The target was shikimate kinase from Bacillota.

Target sequence: MKKNIVLIGMPGSGKTTVGKELSRRTGMPQADGDHIIEDAEGRKLQEILDTDGIEYFKTMEGRILANLTYENYVISPGGSAVYYPEAMAHLSEIGDIVYLNVRFPEIQKRVTNLDSRGIVFKPNQTFEDLYNERTPLYEKYAEINLITEGMTAEETADKILKLLGYQA

Starting binder sequence: MDKPELLFRLDLLFRLEDSSPYFSDENRAELLEFAAASEDDDEFYAAFEAFFNRVVSELARKQ

A model of the two together, with the target as the first chain:
Amino acid sequence: MKKNIVLIGMPGSGKTTVGKELSRRTGMPQADGDHIIEDAEGRKLQEILDTDGIEYFKTMEGRILANLTYENYVISPGGSAVYYPEAMAHLSEIGDIVYLNVRFPEIQKRVTNLDSRGIVFKPNQTFEDLYNERTPLYEKYAEINLITEGMTAEETADKILKLLGYQA
Amino acid sequence: MDKPELLFRLDLLFRLEDSSPYFSDENRAELLEFAAASEDDDEFYAAFEAFFNRVVSELARKQ
């Protein structure tokens, strides 16, 4: 099968854990996060940013995502992928776009719980602004808009696979 | 710089490997003060841009 599963959603929406469960159940390998970009560029993100700057980074990220050649992968592009229309058009062409839709109060709680090393930026208002900025874009590009509140990663993966069963 | 660009860059900082030392309790308090002053103020955005560039440069050098 040449069709991929593409997961989009906010930080803390469960893309990584759901993607892992999908991979376990289907045998499809994962292409996740910033490793996609770093593998394509042969450099770490901070090296690219420091050497070439933010405008190059945006152009490069959009181009890399717009030219992915994965087959039978669970692809989890970064949350910023929705800012690149050509990339999103390509991702839709090579895979089914599934939005892991978690309402703000729940996703805020998940992000707080994941910040065990002080990595997550607070205040909550800035994260809410990011949520409000991105949600219309996720909804725009979602081919499957899956409300996952109250579901485990296992239940979410089950539902995705059921919805995508025999892809016509 | 505008608010969407600031949010893009903030998210990007969290994506960088080994960025956690820059989000210590002190640095988070500093970032909270920036966010609390998040009216469209050229001074605030310039300070954030300088902070962003400093963090990226230091992480690229592994310092």

Every structure described here was computed, and every statement about binding was inferred from those predictions, with nothing measured.

## Round 1: positions 11, 12 and 14

The binder edits Asp11 to Glu, Leu12 to Phe and Phe14 to Met were together predicted to impair binding. In the starting design, Asp11 formed a salt bridge with target Arg134, Leu12 lay against target Leu49 and Phe57, and Phe14 met target Ile119. The variant could not be placed reliably on the target. Charge and hydrophobicity were preserved, so shape may have mattered along this first helix. The starting design remained the best design so far.

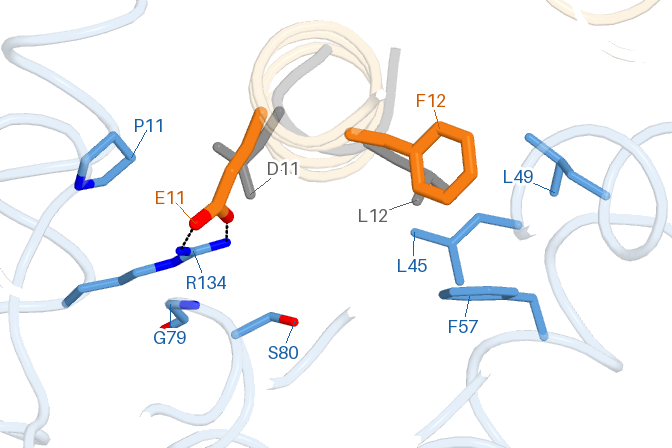
Asp11 to Glu and Leu12 to Phe near target Leu49, Phe57 and Arg134, with old side chains gray, new ones orange and target residues blue. Here and below, any dashes link polar atoms that lie close in one sampled model; the text goes by what most predictions agree on, which may be fewer bonds.

## Round 2: positions 5, 8 and 10

With Glu5 to Asp, Phe8 to Glu and Leu10 to Met, the binder was predicted to bind much more weakly. Glu5 had paired with target Lys58, and Leu10 had touched target Thr126. Phe8 had nestled among target Ile54, Lys58, Ser80 and Tyr83, where a carboxylate would probably replace the ring poorly. No dependable complex emerged, and the edits were discarded.

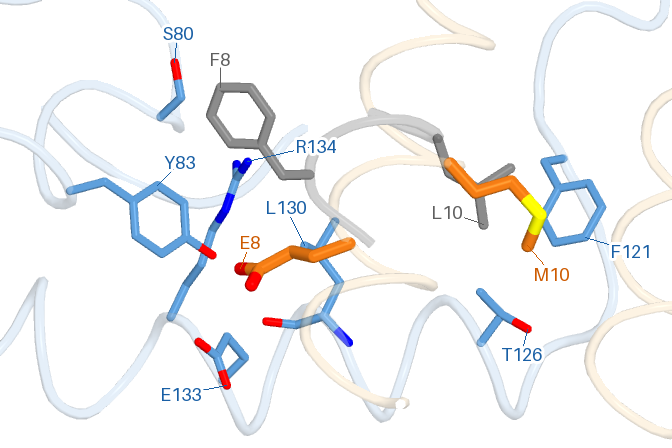
Phe8 to Glu and Leu10 to Met, overlaid on the earlier pose near target Ser80, Tyr83 and Thr126.

## Round 3: position 7

Leu7 to Val was predicted to leave binding about the same. On the first helix, leucine had contacted target Asp129 and Leu130, whereas valine contacted Leu130 and Glu133. The retained hydrophobic contact with Leu130 may explain the tolerance. Leu7 was kept.

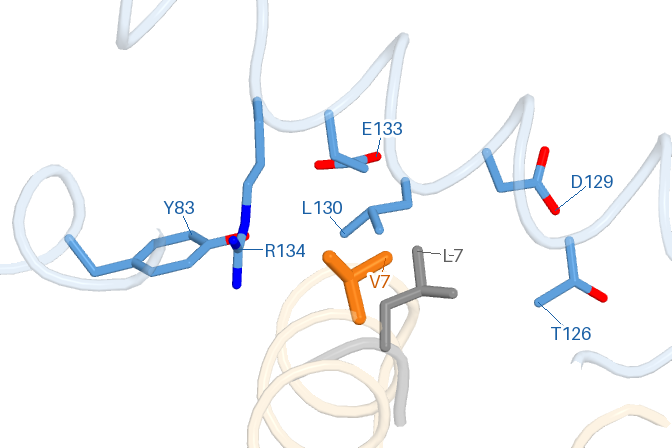
Leu7 to Val beside target Asp129, Leu130 and Glu133.

## Round 4: positions 7, 10 and 17

Leu7 to Ser, Leu10 to Pro and Glu17 to Asp were predicted to impair binding severely. The leucines had rested on target Leu130 and Thr126, respectively, and Glu17 had formed a salt bridge with target Lys44. Serine offers little nonpolar surface, and proline can break a helix, so either might have contributed. The variant's position was uncertain, and it was dropped.

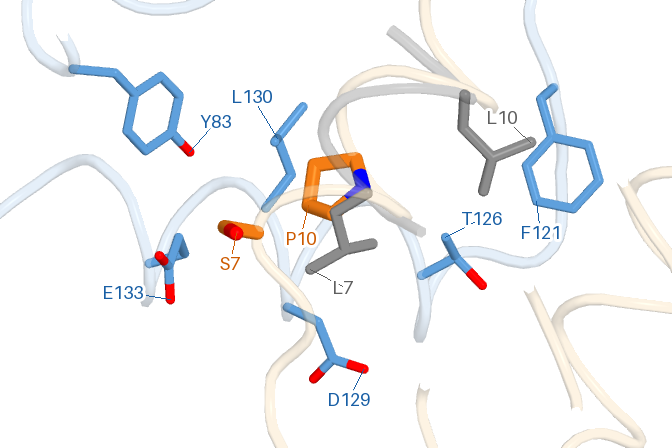
Leu10 to Pro and Leu7 to Ser, superimposed on the earlier pose near target Thr126, Asp129 and Leu130.

## Round 5: positions 15, 17 and 52

A variant carrying Arg15 to Asn, Glu17 to Tyr and Phe52 to Leu was predicted to bind far worse. Arg15 had formed salt bridges with target Asp34 and Glu61 and a hydrogen bond to target Ser80, a network that short, neutral asparagine would be unlikely to sustain. Tyrosine also removed the charge facing target Lys44, while Phe52 had only grazed target Ile54. The model settled on no clear arrangement, and no edit was retained.

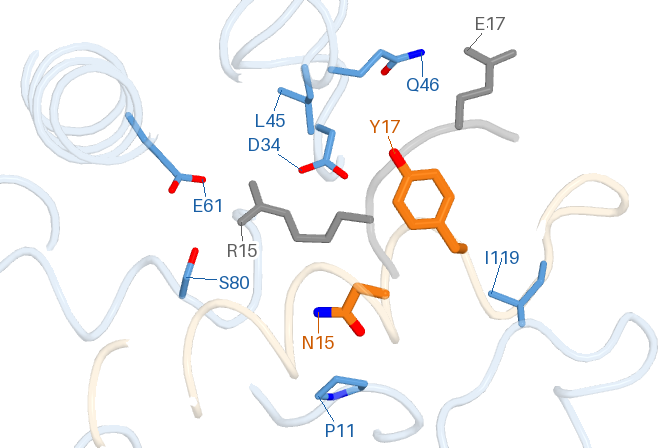
Arg15 to Asn and Glu17 to Tyr, overlaid on the earlier pose near target Asp34, Glu61 and Ser80.

## Round 6: positions 11, 20 and 28

Asp11 to Tyr, Ser20 to Ile and Arg28 to Tyr were predicted to impair binding greatly. Ser20, in a loop, had no persistent target contact, and Arg28, on the second helix, only brushed target Val120. Losing the Asp11 charge opposite target Arg134 was a plausible cause, although the variant gave no trustworthy geometry to confirm it. The set was rejected.

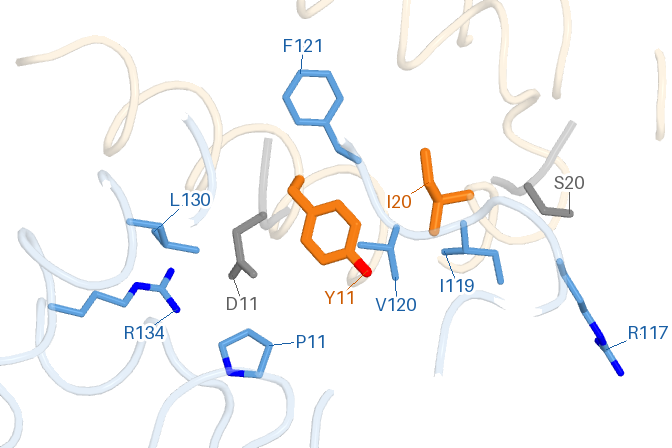
Asp11 to Tyr and Ser20 to Ile, placed on the earlier pose near target Val120, Leu130 and Arg134.

## Round 7: positions 8, 12 and 23

After Phe8 to Glu, Leu12 to Met and Phe23 to Arg, the design was predicted to bind much worse. Phe8 and Leu12 had covered a largely hydrophobic target surface including Leu49, Ile54 and Phe57, while Phe23, in a loop, scarcely reached target Gly118. As in round 2, an acid at position 8 was a suspect but was not tested alone. The complex was poorly defined, and the variant was set aside.

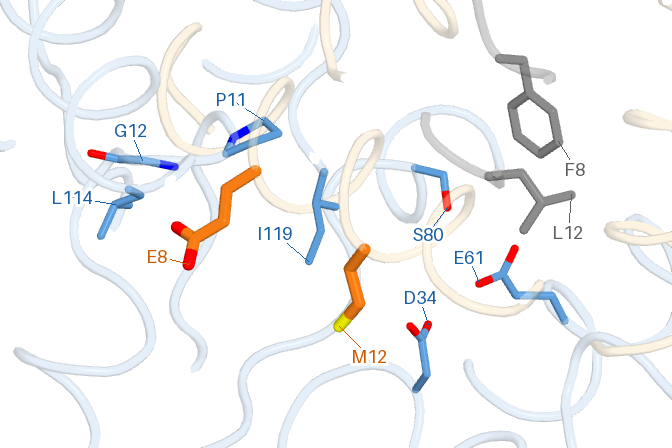
Phe8 to Glu and Leu12 to Met, superimposed on the earlier pose with target Asp34, Glu61 and Ser80.

## Round 8: positions 5, 10 and 56

The combination of Glu5 to Trp, Leu10 to Ile and Val56 to Arg was predicted to bind far more weakly. Tryptophan could not replace the salt bridge to target Lys58, and isoleucine changed the branching beside target Thr126. Val56, on the third helix, had lain against target Leu49 and Asp50. Without a reliable placement, the effects could not be separated. The edits were not kept.

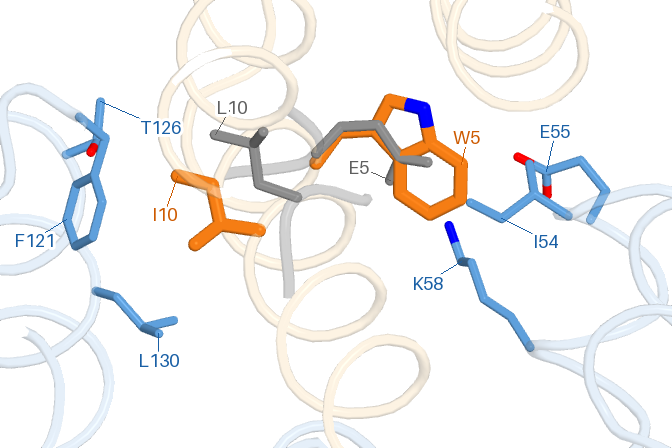
Glu5 to Trp and Leu10 to Ile near target Glu55, Lys58 and Thr126.

## Round 9: positions 4, 11 and 14

Pro4 to Lys, Asp11 to Lys and Phe14 to Pro were predicted to impair binding sharply. Pro4 had made only glancing contact with target Glu133. Lysine at position 11 might have been repelled by target Arg134, and proline at position 14 removed the ring beside target Ile119 and could have distorted the helix. The variant had no convincing orientation and was abandoned.

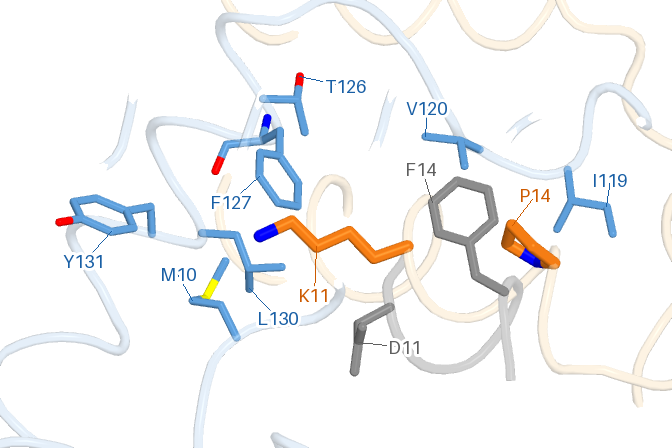
Asp11 to Lys and Phe14 to Pro, overlaid on the earlier pose near target Ile119, Phe127 and Leu130.

## Round 10: position 8

Phe8 to Val alone was predicted to impair binding. Valine is hydrophobic but probably too small to span target Ile54, Lys58, Ser80 and Tyr83 as the ring had, although its own contacts could not be established. Together with the glutamate variants, this suggested a need for nonpolar bulk. Phe8 stayed.

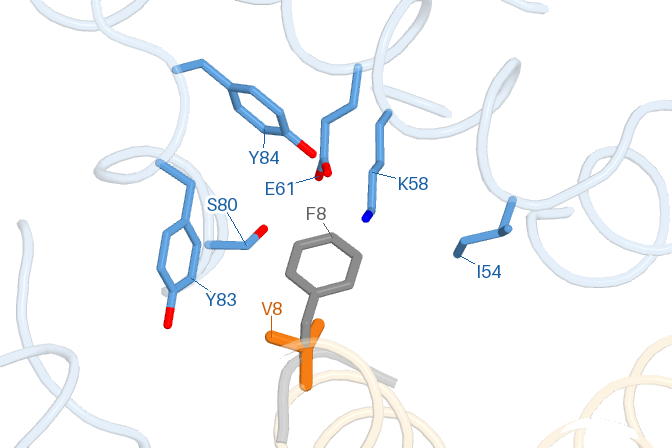
Phe8 to Val, placed on the earlier pose among target Ile54, Lys58, Ser80 and Tyr83.

## Round 11: position 56

With Val56 to Arg as its only edit, the binder was predicted to bind more weakly. Arginine might in principle have paired with target Asp50, but no well-defined complex resulted. The compact valine probably suited neighboring target Leu49 better. The loss was smaller than in round 8, suggesting that the other edits there had added to it. Val56 was retained.

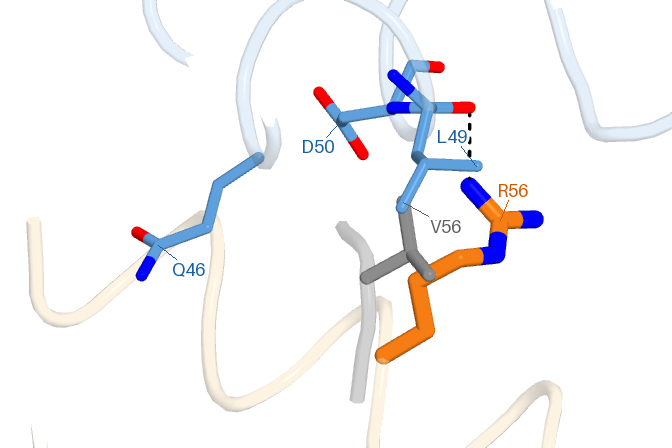
Val56 to Arg beside target Gln46, Leu49 and Asp50.

## Round 12: positions 5, 11 and 14

Glu5 to Lys, Asp11 to Ser and Phe14 to Asn yielded a design predicted to bind far worse. The edits removed the acidic partners of target Lys58 and Arg134 and the hydrophobic partner of target Ile119. Any relief of the repulsion between Glu5 and target Glu55 was apparently insufficient. The placement was again doubtful, and the variant was discarded.

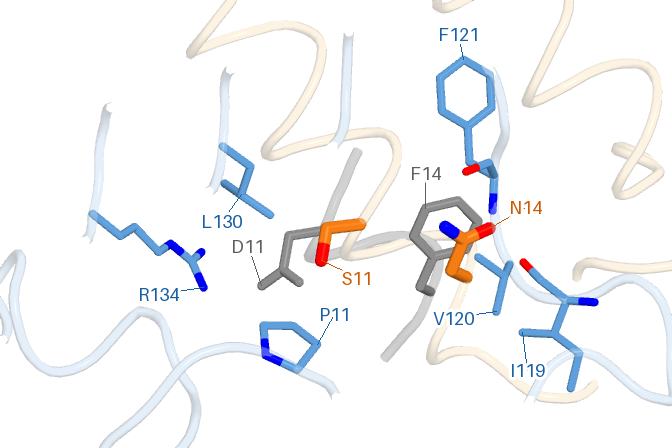
Asp11 to Ser and Phe14 to Asn, superimposed on the earlier pose near target Ile119, Leu130 and Arg134.

## Round 13: position 15

Arg15 to Glu was predicted to impair binding. It put a negative charge where arginine had bridged target Asp34 and Glu61, probably turning attraction into repulsion, though the new contacts were unresolved. This agreed with round 5, where the positive charge had also been removed. Arg15 was kept.

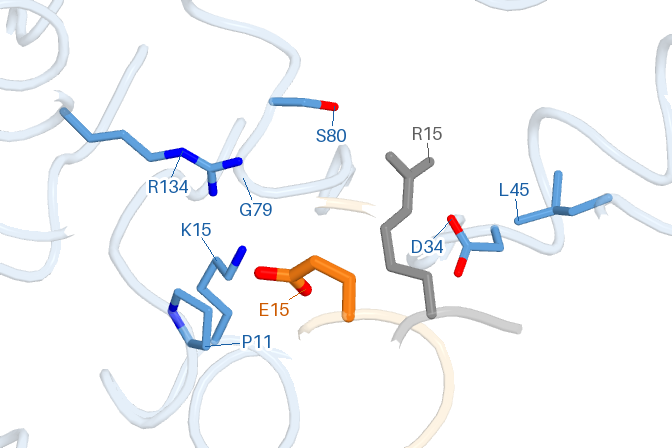
Arg15 to Glu, overlaid on the earlier pose near target Asp34, Ser80 and Arg134.

## Round 14: position 52

Phe52 to Met was predicted to impair binding severely, and the variant could not be positioned with confidence. The slight contact between this third-helix residue and target Ile54 did not explain so large an effect. The ring may have supported the binder's own fold, which would also fit the leucine variant in round 5. The edit was rejected.

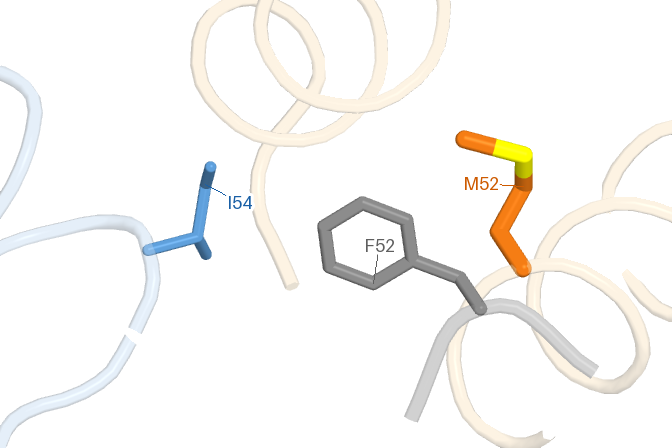
Phe52 to Met, placed on the earlier pose near target Ile54.

## Round 15: position 32

For Leu32 to Tyr, binding was predicted to be essentially unchanged. Leucine, on the second helix, had rested against target Lys122 and Pro123, whereas tyrosine only skimmed target Val120, Phe121 and Lys122. This loop contact seemed permissive. The starting sequence was still the best design so far.

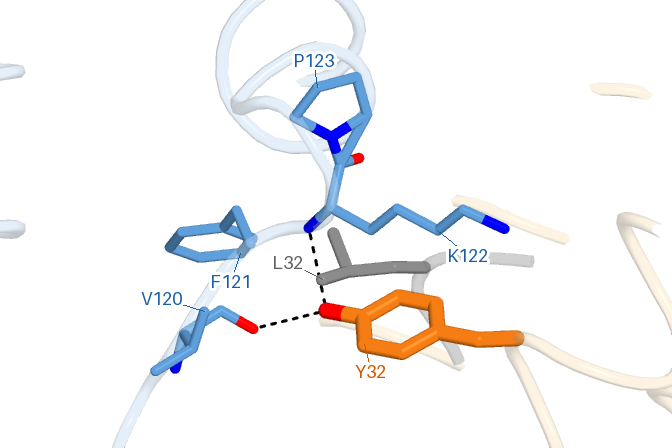
Leu32 to Tyr beside target Val120, Phe121, Lys122 and Pro123.

## Round 16: position 40

With Asp40 to Pro, the binder was predicted to bind much more tightly. Neither side chain at this loop position contacted the target consistently, but the binder shifted. Its Leu6 gained contact with target Thr126, Phe14 met target Phe127, and Arg28 hydrogen-bonded to the backbone of target Val111. The Glu17 salt bridge to target Lys44 and the Leu32 contact with target Lys122 were lost.

The effect was presumably indirect, with proline perhaps restricting the loop after the second helix or the loss of a negative charge helping. The variant became the best design so far.

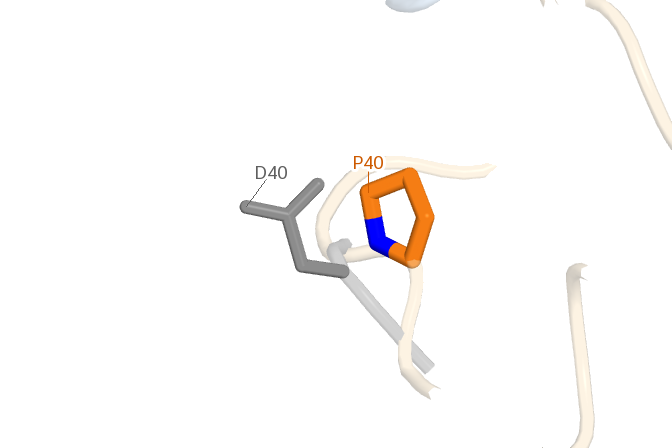
Asp40 to Pro, with the old binder overlaid on the new pose and no target residue close enough to be drawn.

## Round 17: positions 17, 27 and 29

Added to the Pro40 design, Glu17 to Met, Asn27 to Asp and Ala29 to Arg were predicted to improve binding. Positions 17 and 27 had no lasting target contact before or after. On the second helix, Ala29 had also made none, but the longer arginine hydrogen-bonded to the backbone of target Arg117 and lay against target Ile119. Binder Leu32 gained contacts with target Asp115 and Ser116, and binder Glu33 with target Ile119.

Leu6 and Arg28 lost their contacts from round 16, and binder Ser38 left target Gln125. Closer engagement of the target loop may have outweighed these losses, but no edit was tested alone. All three were carried forward.

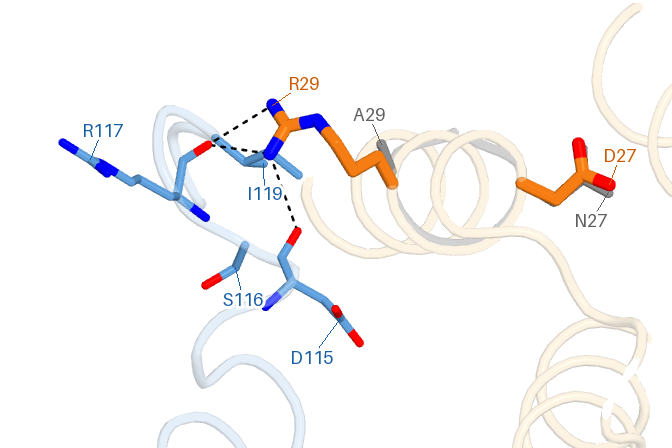
Ala29 to Arg and Asn27 to Asp near target Asp115, Ser116, Arg117 and Ile119.

## The final design

The best design overall carried Glu17 to Met, Asn27 to Asp, Ala29 to Arg and Asp40 to Pro. It was predicted to bind far better than the starting design, with a confidently modelled interface.

Final binder sequence: MDKPELLFRLDLLFRLMDSSPYFSDEDRRELLEFAAASEPDDEFYAAFEAFFNRVVSELARKQ

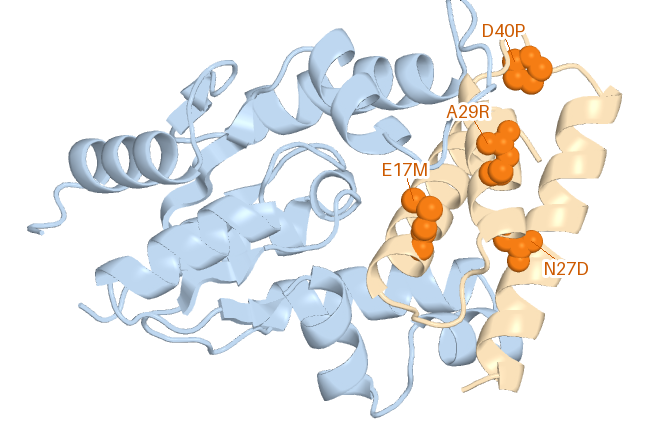
The final complex, with the target pale blue, the binder pale orange and the side chains that differ from the start as orange spheres.

## What the predictions favored

On the binder's first helix, the predictions favored a large hydrophobic ring at position 8, against target Ile54, Phe57 and Tyr83, and arginine at position 15, pairing with target Asp34 and Glu61. Single edits supported both. Evidence was less direct for acids at positions 5 and 11, facing target Lys58 and Arg134, and for hydrophobic Leu10, Leu12 and Phe14, because these were only changed in groups. Position 7 accepted leucine or valine beside target Leu130.

The final model also placed the second helix along the target loop, with binder Arg28 forming a salt bridge to target Asp115 and binder Arg29, Leu32 and Glu33 contacting target Ile119. The backbone of binder Ala35 to Ala37 hydrogen-bonded to target Lys122, Thr126 and Phe127. On the third helix, compact Val56 was preferred to arginine beside target Leu49.

The predictions disfavored shrinking Phe8, reversing the charge of Arg15 and lengthening Val56 to arginine, and, less conclusively, placing proline at position 10 or 14. They also favored Pro40 and Phe52, whose large predicted effects came with little or no direct target contact.